# Nanobody substitutions against a pentapeptide repeat protein

The target was a pentapeptide repeat-containing protein from Sar.

Target sequence: MAEGTFKKVNFKEAVLSKAYAKAADFEGADFSNAVVDRVSFDGSNLKGSIFSNAVLSGTSFVGADLTDSDFTDTYMGEFNLRELCKNPTLKGTNPVTQAPTKESAGCK

Starting nanobody, numbered sequentially along the chain: QVQLQESGGGLVQAGGSLRLSCAVSGITFSKATMYWYRQAPGKQRELVAIIPSPSRARYADSAKGRFTISRDNTKNTVYLQMDNLKPEDTAVYYCNALLGDVDYWGQGTQVTVSS

Here is the predicted structure of the unmutated complex.
Amino acid sequence: MAEGTFKKVNFKEAVLSKAYAKAADFEGADFSNAVVDRVSFDGSNLKGSIFSNAVLSGTSFVGADLTDSDFTDTYMGEFNLRELCKNPTLKGTNPVTQAPTKESAGCK
Amino acid sequence: QVQLQESGGGLVQAGGSLRLSCAVSGITFSKATMYWYRQAPGKQRELVAIIPSPSRARYADSAKGRFTISRDNTKNTVYLQMDNLKPEDTAVYYCNALLGDVDYWGQGTQVTVSS
């Protein structure tokens, strides 16, 4: 999945544990209810992506574009959440789910 | 000094039930995401169920409707209730804990389902 193009791909309920997804284009991709643990999205385009109810334990978003993403009811550890909340692109509102991006992740 | 100790495996007839337990020590259990995996002879280890918190279980398709993962954070124990067992469920079942970026694995418990 690294450096690939997956715009608006339906990954609902997919099991993607430990997938290598660096520097890829996931704009608008739907990961609702997916198992996306131990994945690196570092440097990826996740604009407008949906992670509603996803398991994100151990998953990294360093340098990812998270604009308009939806993190409603996701689970990740305190360290990973703290790192997610530092991402300057964590803003906006998901155009499909209408979730406010920063609030959906549980950031202050 | 981290220990994950599985128990409750054994031989069971098809259609029967087993309850697996995994007692965990040496980590902050309540903050760990807990998993059950299984590995049948000649096959790759596969995910069965995940429970990051008491109310957020997720299941592989092969387990849905028949298997239930649960956890008791006061006893540092994760469970797998397996109902309506089939010969295809014959495998070594492994407990796995993810805390931060570190994985911990148990030694496994054998489940054998006879027809």

Nothing here was measured in an experiment: all structures and effects on binding are computed predictions.

## The loops facing target Arg38 and Tyr75

The first variant combined Lys31Tyr in CDR1, Arg56Lys in CDR2 and Asp103Tyr in CDR3, and it was predicted to bind far worse than the start. Lys31 had formed a salt bridge with target Glu78, and Asp103 another with target Arg38. The variant could not be placed reliably on the target, plausibly because neutral tyrosines cannot replace those charge pairs.

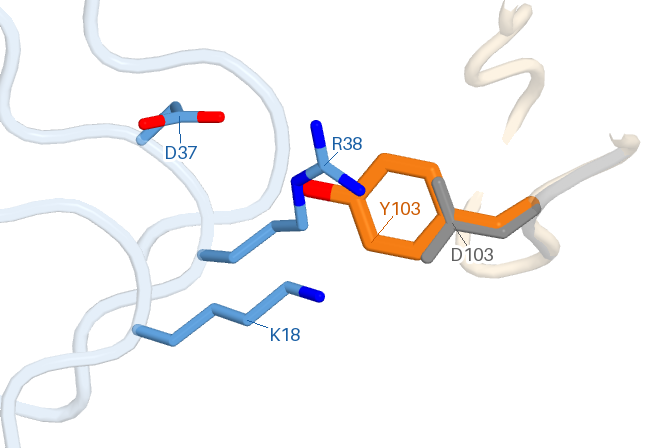
Asp103Tyr laid onto the earlier pose near target Lys18, Asp37 and Arg38, with the old side chain gray, the new one orange and target residues blue. Dashes in these pictures mark polar contacts in a single prediction; the text goes by what most predictions agree on, which may be fewer bonds.

Ser53Asn and Ser55Asp, both in CDR2, raised predicted affinity and gave a new working design. Neither serine had held a steady contact, and afterwards the new asparagine only grazed target Tyr75. The benefit may have been indirect, since binder Arg56 now packed against Tyr75 and hydrogen-bonded to the backbone of target Thr74.

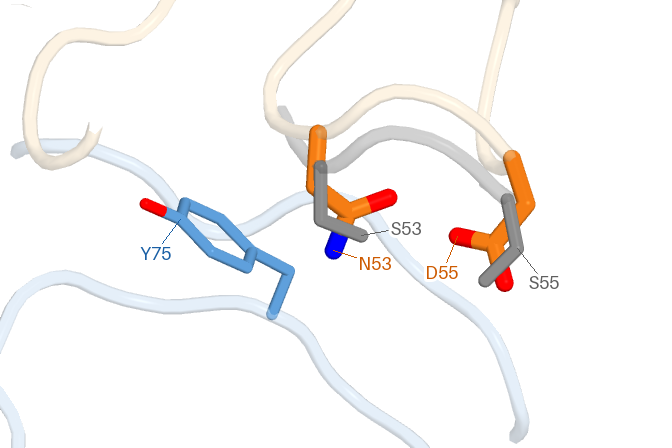
Ser53Asn and Ser55Asp beside target Tyr75.

With Arg56His and the CDR3 substitution Asp101Glu, the next variant came out behind in the prediction. Arg56 had rested on target Val55 and Tyr75 while bonding to the backbone at Asp73 and Thr74. The shorter histidine engaged only Tyr75, through packing and a hydrogen bond. Binder position 101 stayed peripheral, so the lost reach seemed the likelier cause.

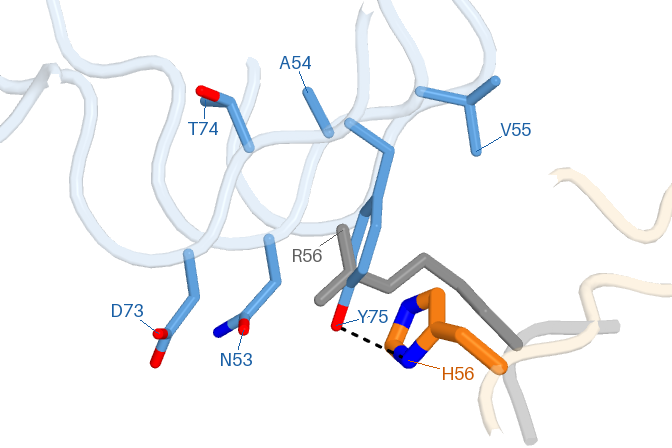
Arg56His near target Val55, Asp73, Thr74 and Tyr75.

## The contacts around target Ser57 and Val55

Thr33Asp, Asn53Ser and Pro54Arg together scored far below the working design, with no dependable pose. The two CDR2 positions had made little contact, but Thr33 in CDR1 had both packed against target Ser57 and hydrogen-bonded to it. Aspartate removed threonine's methyl group and brought a charge to that close contact, a possible source of the loss.

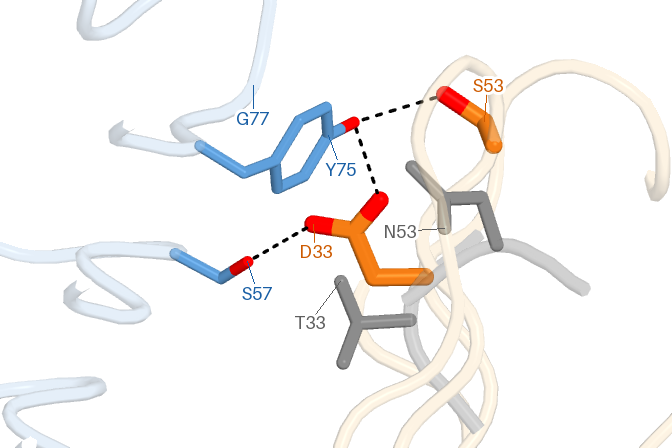
Thr33Asp and Asn53Ser with target Ser57, Tyr75 and Gly77.

A variant carrying Thr33His, Arg56Thr and Asp101Thr was expected to be a much weaker binder. Its placement was uncertain, leaving the new contacts unknown. A histidine ring may have crowded target Ser57, and threonine was probably too short to reproduce Arg56's bonds to the target backbone.

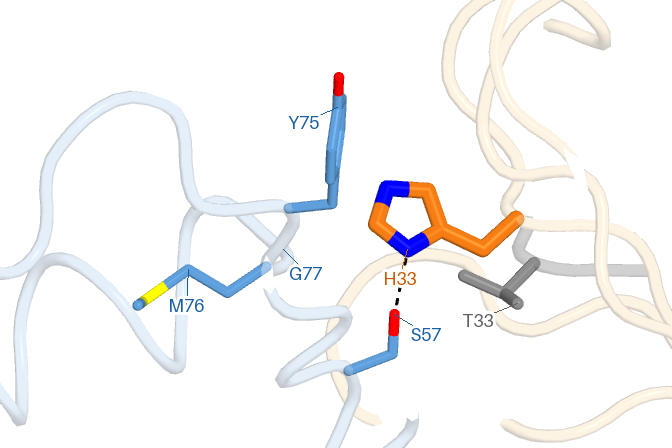
Thr33His among target Ser57, Tyr75, Met76 and Gly77.

Predicted affinity was lower with Pro52Val and Arg58Ile in CDR2. Valine kept proline's packing on target Val55 and Tyr75. Isoleucine lay against target Val35 and Val55, but its hydrocarbon side chain could not supply Arg58's hydrogen bond to the backbone of target Asn53. Binder Arg56 took up that bond and gave up the one to target Thr74, an exchange that may have been costly.

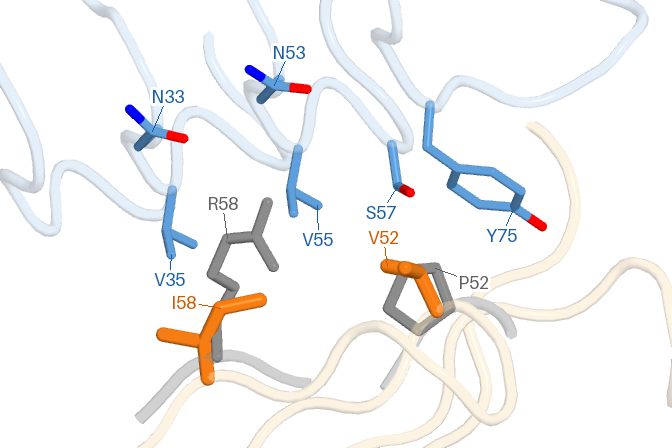
Arg58Ile and Pro52Val near target Val35, Asn53, Val55 and Tyr75.

Pairing Arg58Gln with Leu98Lys in CDR3 put the design far behind in the prediction, and no convincing complex emerged. Leu98 had packed against target Arg38 and Ser57, so lysine would have set one positive charge beside another. Glutamine also shortened the side chain that had reached the backbone of target Asn53.

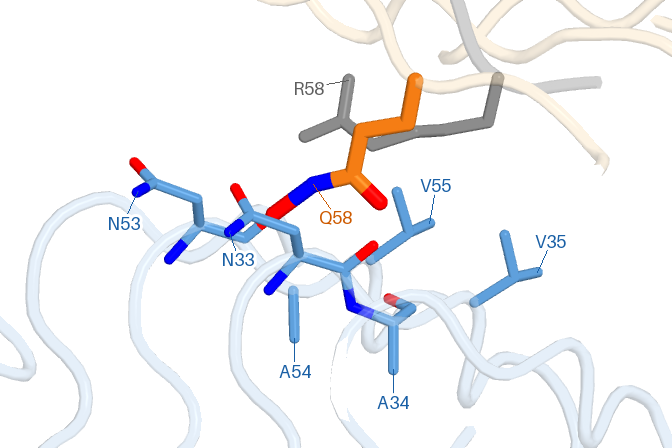
Arg58Gln near target Asn33, Val35, Asn53 and Val55.

Arg56Gly, Arg58Lys and Asp103Glu were predicted to bind better, and all three entered the working design. Lys58 kept the backbone bond to target Asn53 and extended its packing from Val35 to Asn33 and Val55. The longer Glu103 formed salt bridges with target Lys18 as well as Arg38. These gains apparently outweighed the loss of Arg56's contacts and of binder Asn96's hydrogen bond to Arg38, although no substitution was tested alone.

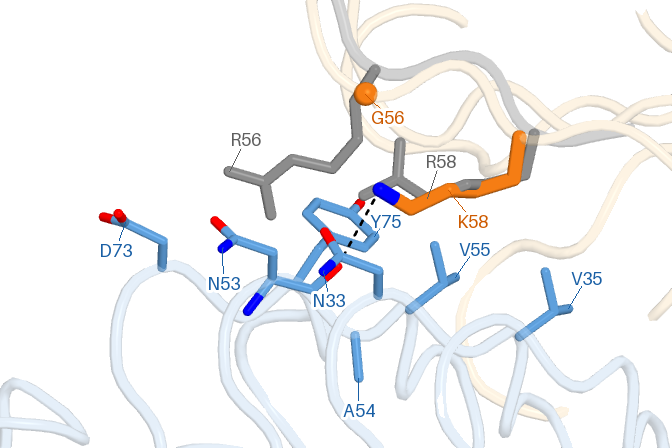
Arg58Lys and Arg56Gly with target Asn33, Val35, Asn53, Val55 and Tyr75.

## Target Asp37, Arg38 and the neighbouring valines

Tyr35Phe in CDR1, together with Leu98Gln and Glu103Ile, scored far below this working design and yielded no trustworthy pose. All three original residues had touched target Arg38. Phenylalanine lacked the hydroxyl for Tyr35's hydrogen bonds to target Asp37 and Arg38, glutamine made a hydrophobic contact polar, and isoleucine could form no salt bridge.

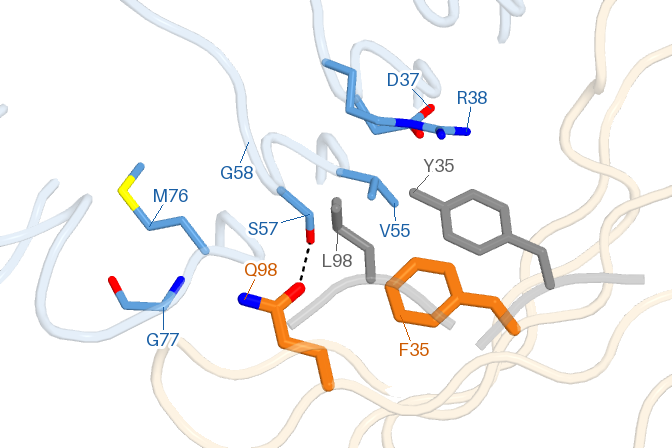
Tyr35Phe and Leu98Gln around target Asp37, Arg38 and Ser57.

The combination of Lys58Arg, Leu98Ile and Gly100Ser had much lower predicted affinity. Arginine retained the backbone bond to target Asn53 but left Asn33, while isoleucine, which branches closer to the backbone than leucine, kept target Arg38 but lost Ser57. Ser100 made no lasting contact. Binder Ile50 also parted from target Val55, and binder Lys64 from Glu13, suggesting a looser fit despite the return of Asn96's bond to Arg38.

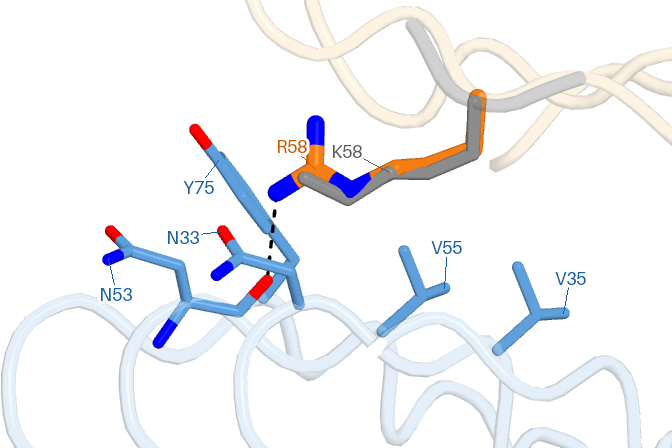
Lys58Arg beside target Asn33, Val35, Asn53 and Val55.

When Lys58Arg was paired with Thr33Asp, the variant was predicted to bind far worse. Asp33 still hydrogen-bonded to target Ser57 but no longer packed against it, and Arg58 again missed target Asn33. Packing also disappeared between binder Pro52 and target Val55, and between binder Leu98 and target Arg38. Preserving the hydrogen bonds at the substituted positions was apparently not enough.

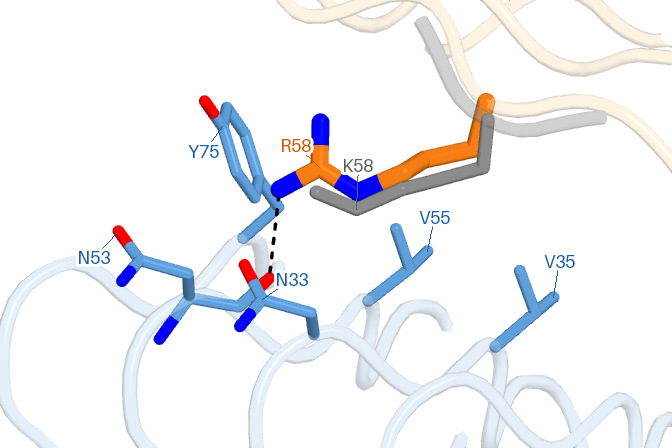
Lys58Arg with target Asn33, Val35, Asn53, Val55 and Tyr75.

Ile50Arg, Gly56Asn and Asp101Ser came out far behind in the prediction, without a settled binding position. Positions 56 and 101 had only skimmed the target, whereas Ile50 in CDR2 had packed on target Val35, Asp37 and Val55. A long, charged arginine probably suited that largely hydrophobic spot poorly, even with an aspartate nearby.

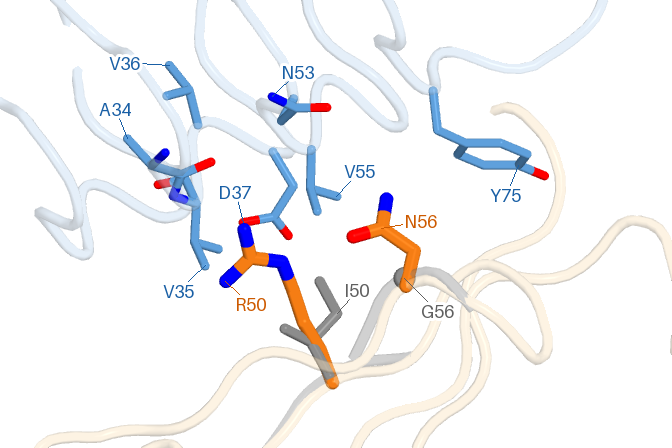
Ile50Arg and Gly56Asn laid onto the earlier pose near target Val35, Asp37 and Val55.

Lys31Leu with Leu98Ile was expected to make a much weaker binder. Position 31 was only in light contact with target Glu78 before and after. Ile98 once more lost target Ser57, and binder Ile50 and Pro52 both came away from target Val55. The repeated pattern suggested that leucine's shape mattered at position 98, beyond its being hydrophobic.

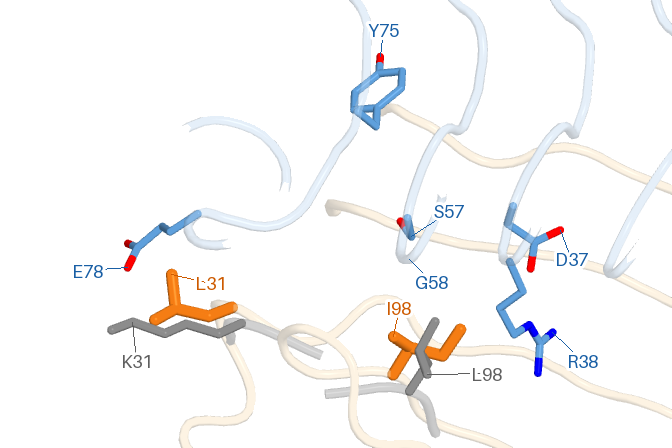
Leu98Ile and Lys31Leu with target Arg38, Ser57 and Glu78.

## CDR2 at target Tyr75, and the partners of target Arg38

Asn53Ser and Pro54Ile scored above the working design and were carried forward. Ser53 brushed target Tyr75 much as asparagine had, and position 54 remained without a stable partner. The salt bridge from binder Lys64 to target Glu13 was lost, so it appeared dispensable. The contacts did not explain the gain, though removing a proline may have let the loop settle differently.

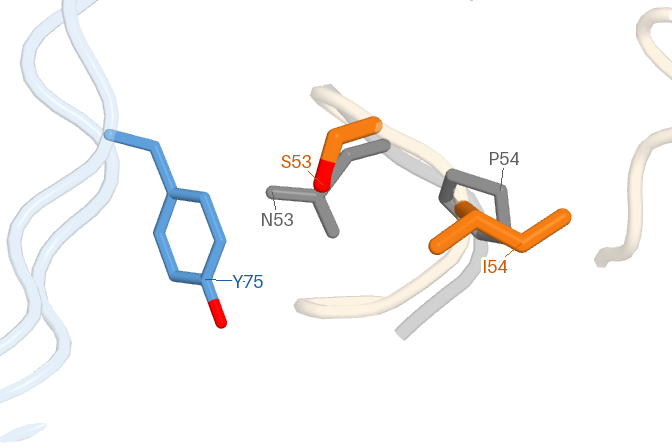
Asn53Ser and Pro54Ile near target Tyr75.

Predicted affinity fell sharply with Asp55Ala and Glu103Asp. In the working design, Asp55 now hydrogen-bonded to target Tyr75, which alanine's side chain could not do. Asp103 kept the salt bridge to target Arg38, but binder Ile50 lost its packing on target Val55. Either the missing bond or the shorter acid could have unsettled the fit.

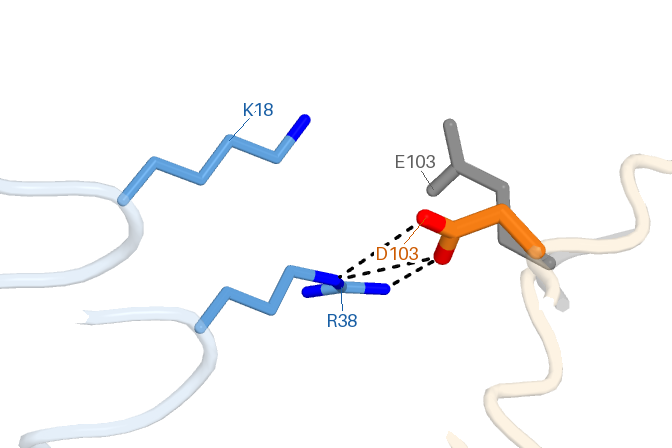
Glu103Asp beside target Lys18 and Arg38.

A variant with Tyr35Phe, Pro52Ser and Glu103Val was predicted to bind much worse, and its pose was unresolved. It lacked both the hydroxyl that had bonded to target Asp37 and Arg38 and the charge that had paired with Arg38. Serine also offered less nonpolar surface than proline to target Val55 and Tyr75.

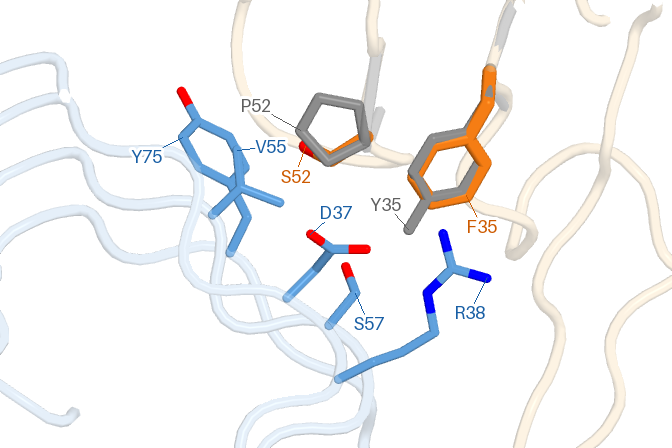
Tyr35Phe and Pro52Ser laid onto the earlier pose near target Asp37, Arg38, Val55 and Tyr75.

Thr28Ile in CDR1, with Pro52Ile and Gly56Arg, scored far below the working design. Position 28 stayed clear of the target, and Ile52 retained proline's partners, target Val55 and Tyr75. Arg56 added packing on target Thr74 and a bond to the Asp73 backbone, but binder Lys58 lost its packing on target Asn33 and Val35. The bulkier loop may have gained at one edge at the other's expense.

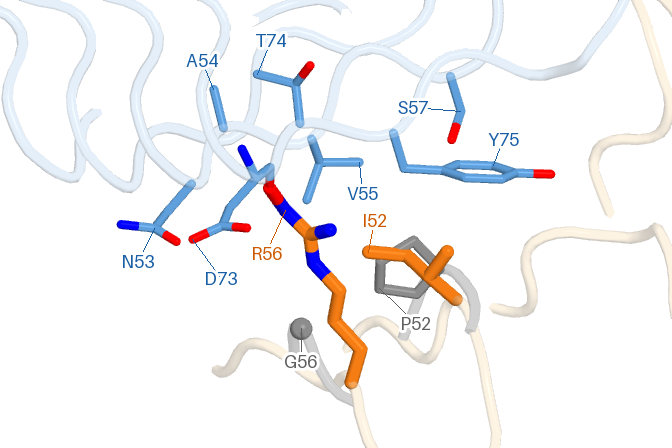
Pro52Ile and Gly56Arg among target Val55, Asp73, Thr74 and Tyr75.

Combining Pro52Ile and Gly56Arg with Glu103Asp also left the design far behind in the prediction. Ile52 and Asp103 kept their predecessors' partners, and Arg56 leaned on target Tyr75. However, binder Thr33, Ile50 and Lys58 lost packing on target Ser57, Val55 and Asn33, respectively. Arginine had occupied position 56 in earlier working designs, so any cost probably depended on its neighbours.

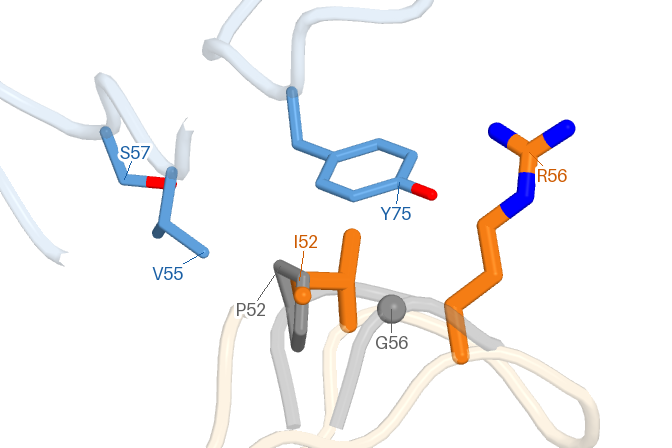
Pro52Ile and Gly56Arg with target Val55, Ser57 and Tyr75.

Tyr35Glu with Pro52Val was expected to be a far weaker binder and could not be positioned with confidence. Valine had previously preserved proline's packing on target Val55 and Tyr75, which made position 35 the stronger suspect. Glutamate might have attracted target Arg38, but it removed the aromatic ring and put a negative charge near target Asp37.

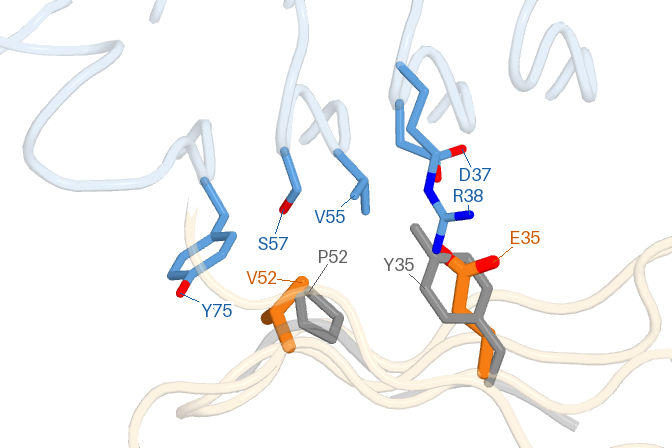
Tyr35Glu and Pro52Val laid onto the earlier pose near target Asp37, Arg38, Val55 and Tyr75.

## The whole interface

The best design overall carried Pro54Ile, Ser55Asp, Arg56Gly, Arg58Lys and Asp103Glu, with position 53 back at serine. It was predicted to bind far better than the start, and its interface was modelled with confidence.

Final sequence: QVQLQESGGGLVQAGGSLRLSCAVSGITFSKATMYWYRQAPGKQRELVAIIPSIDGAKYADSAKGRFTISRDNTKNTVYLQMDNLKPEDTAVYYCNALLGDVEYWGQGTQVTVSS

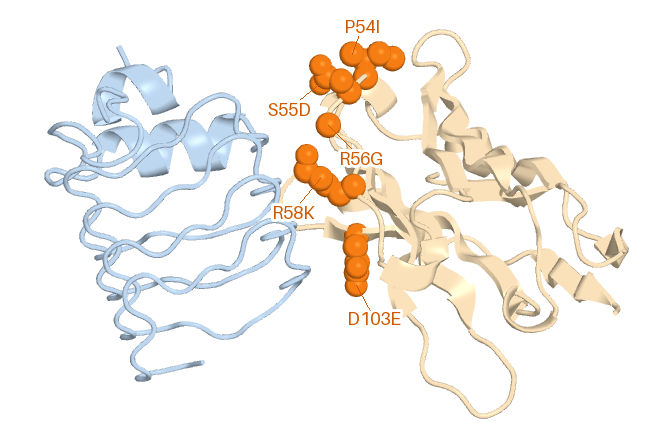
The final complex, with the target pale blue, the binder pale orange and side chains that differ from the start shown as orange spheres.

Because substitutions always came in groups, the preferences at single positions remain inferences. Around target Asp37 and Arg38, the predictions favored binder Tyr35 for its ring and hydroxyl, alongside glutamate at 103 to pair with Arg38. The framework residue Tyr37, never varied, also hydrogen-bonded to Arg38. Target Ser57 was best matched by a small, neutral threonine at 33 and by leucine at 98.

Across target Val35, Val55 and Tyr75, the predictions favored compact nonpolar packing from binder Ile50 and Pro52. Lys58 suited the adjoining edge, lying across the valines and bonding to the backbone of target Asn53. Binder Asp55 supplied a hydrogen bond to target Tyr75, and Lys31 a salt bridge to target Glu78.

The predictions argued against new charges at binder positions 33, 35, 50 and 98, and against removing Tyr35's hydroxyl or the acid at 103. They also disfavored extra bulk at 52 and 56 and seemingly mild swaps such as Leu98Ile, which came with lost packing elsewhere on the interface.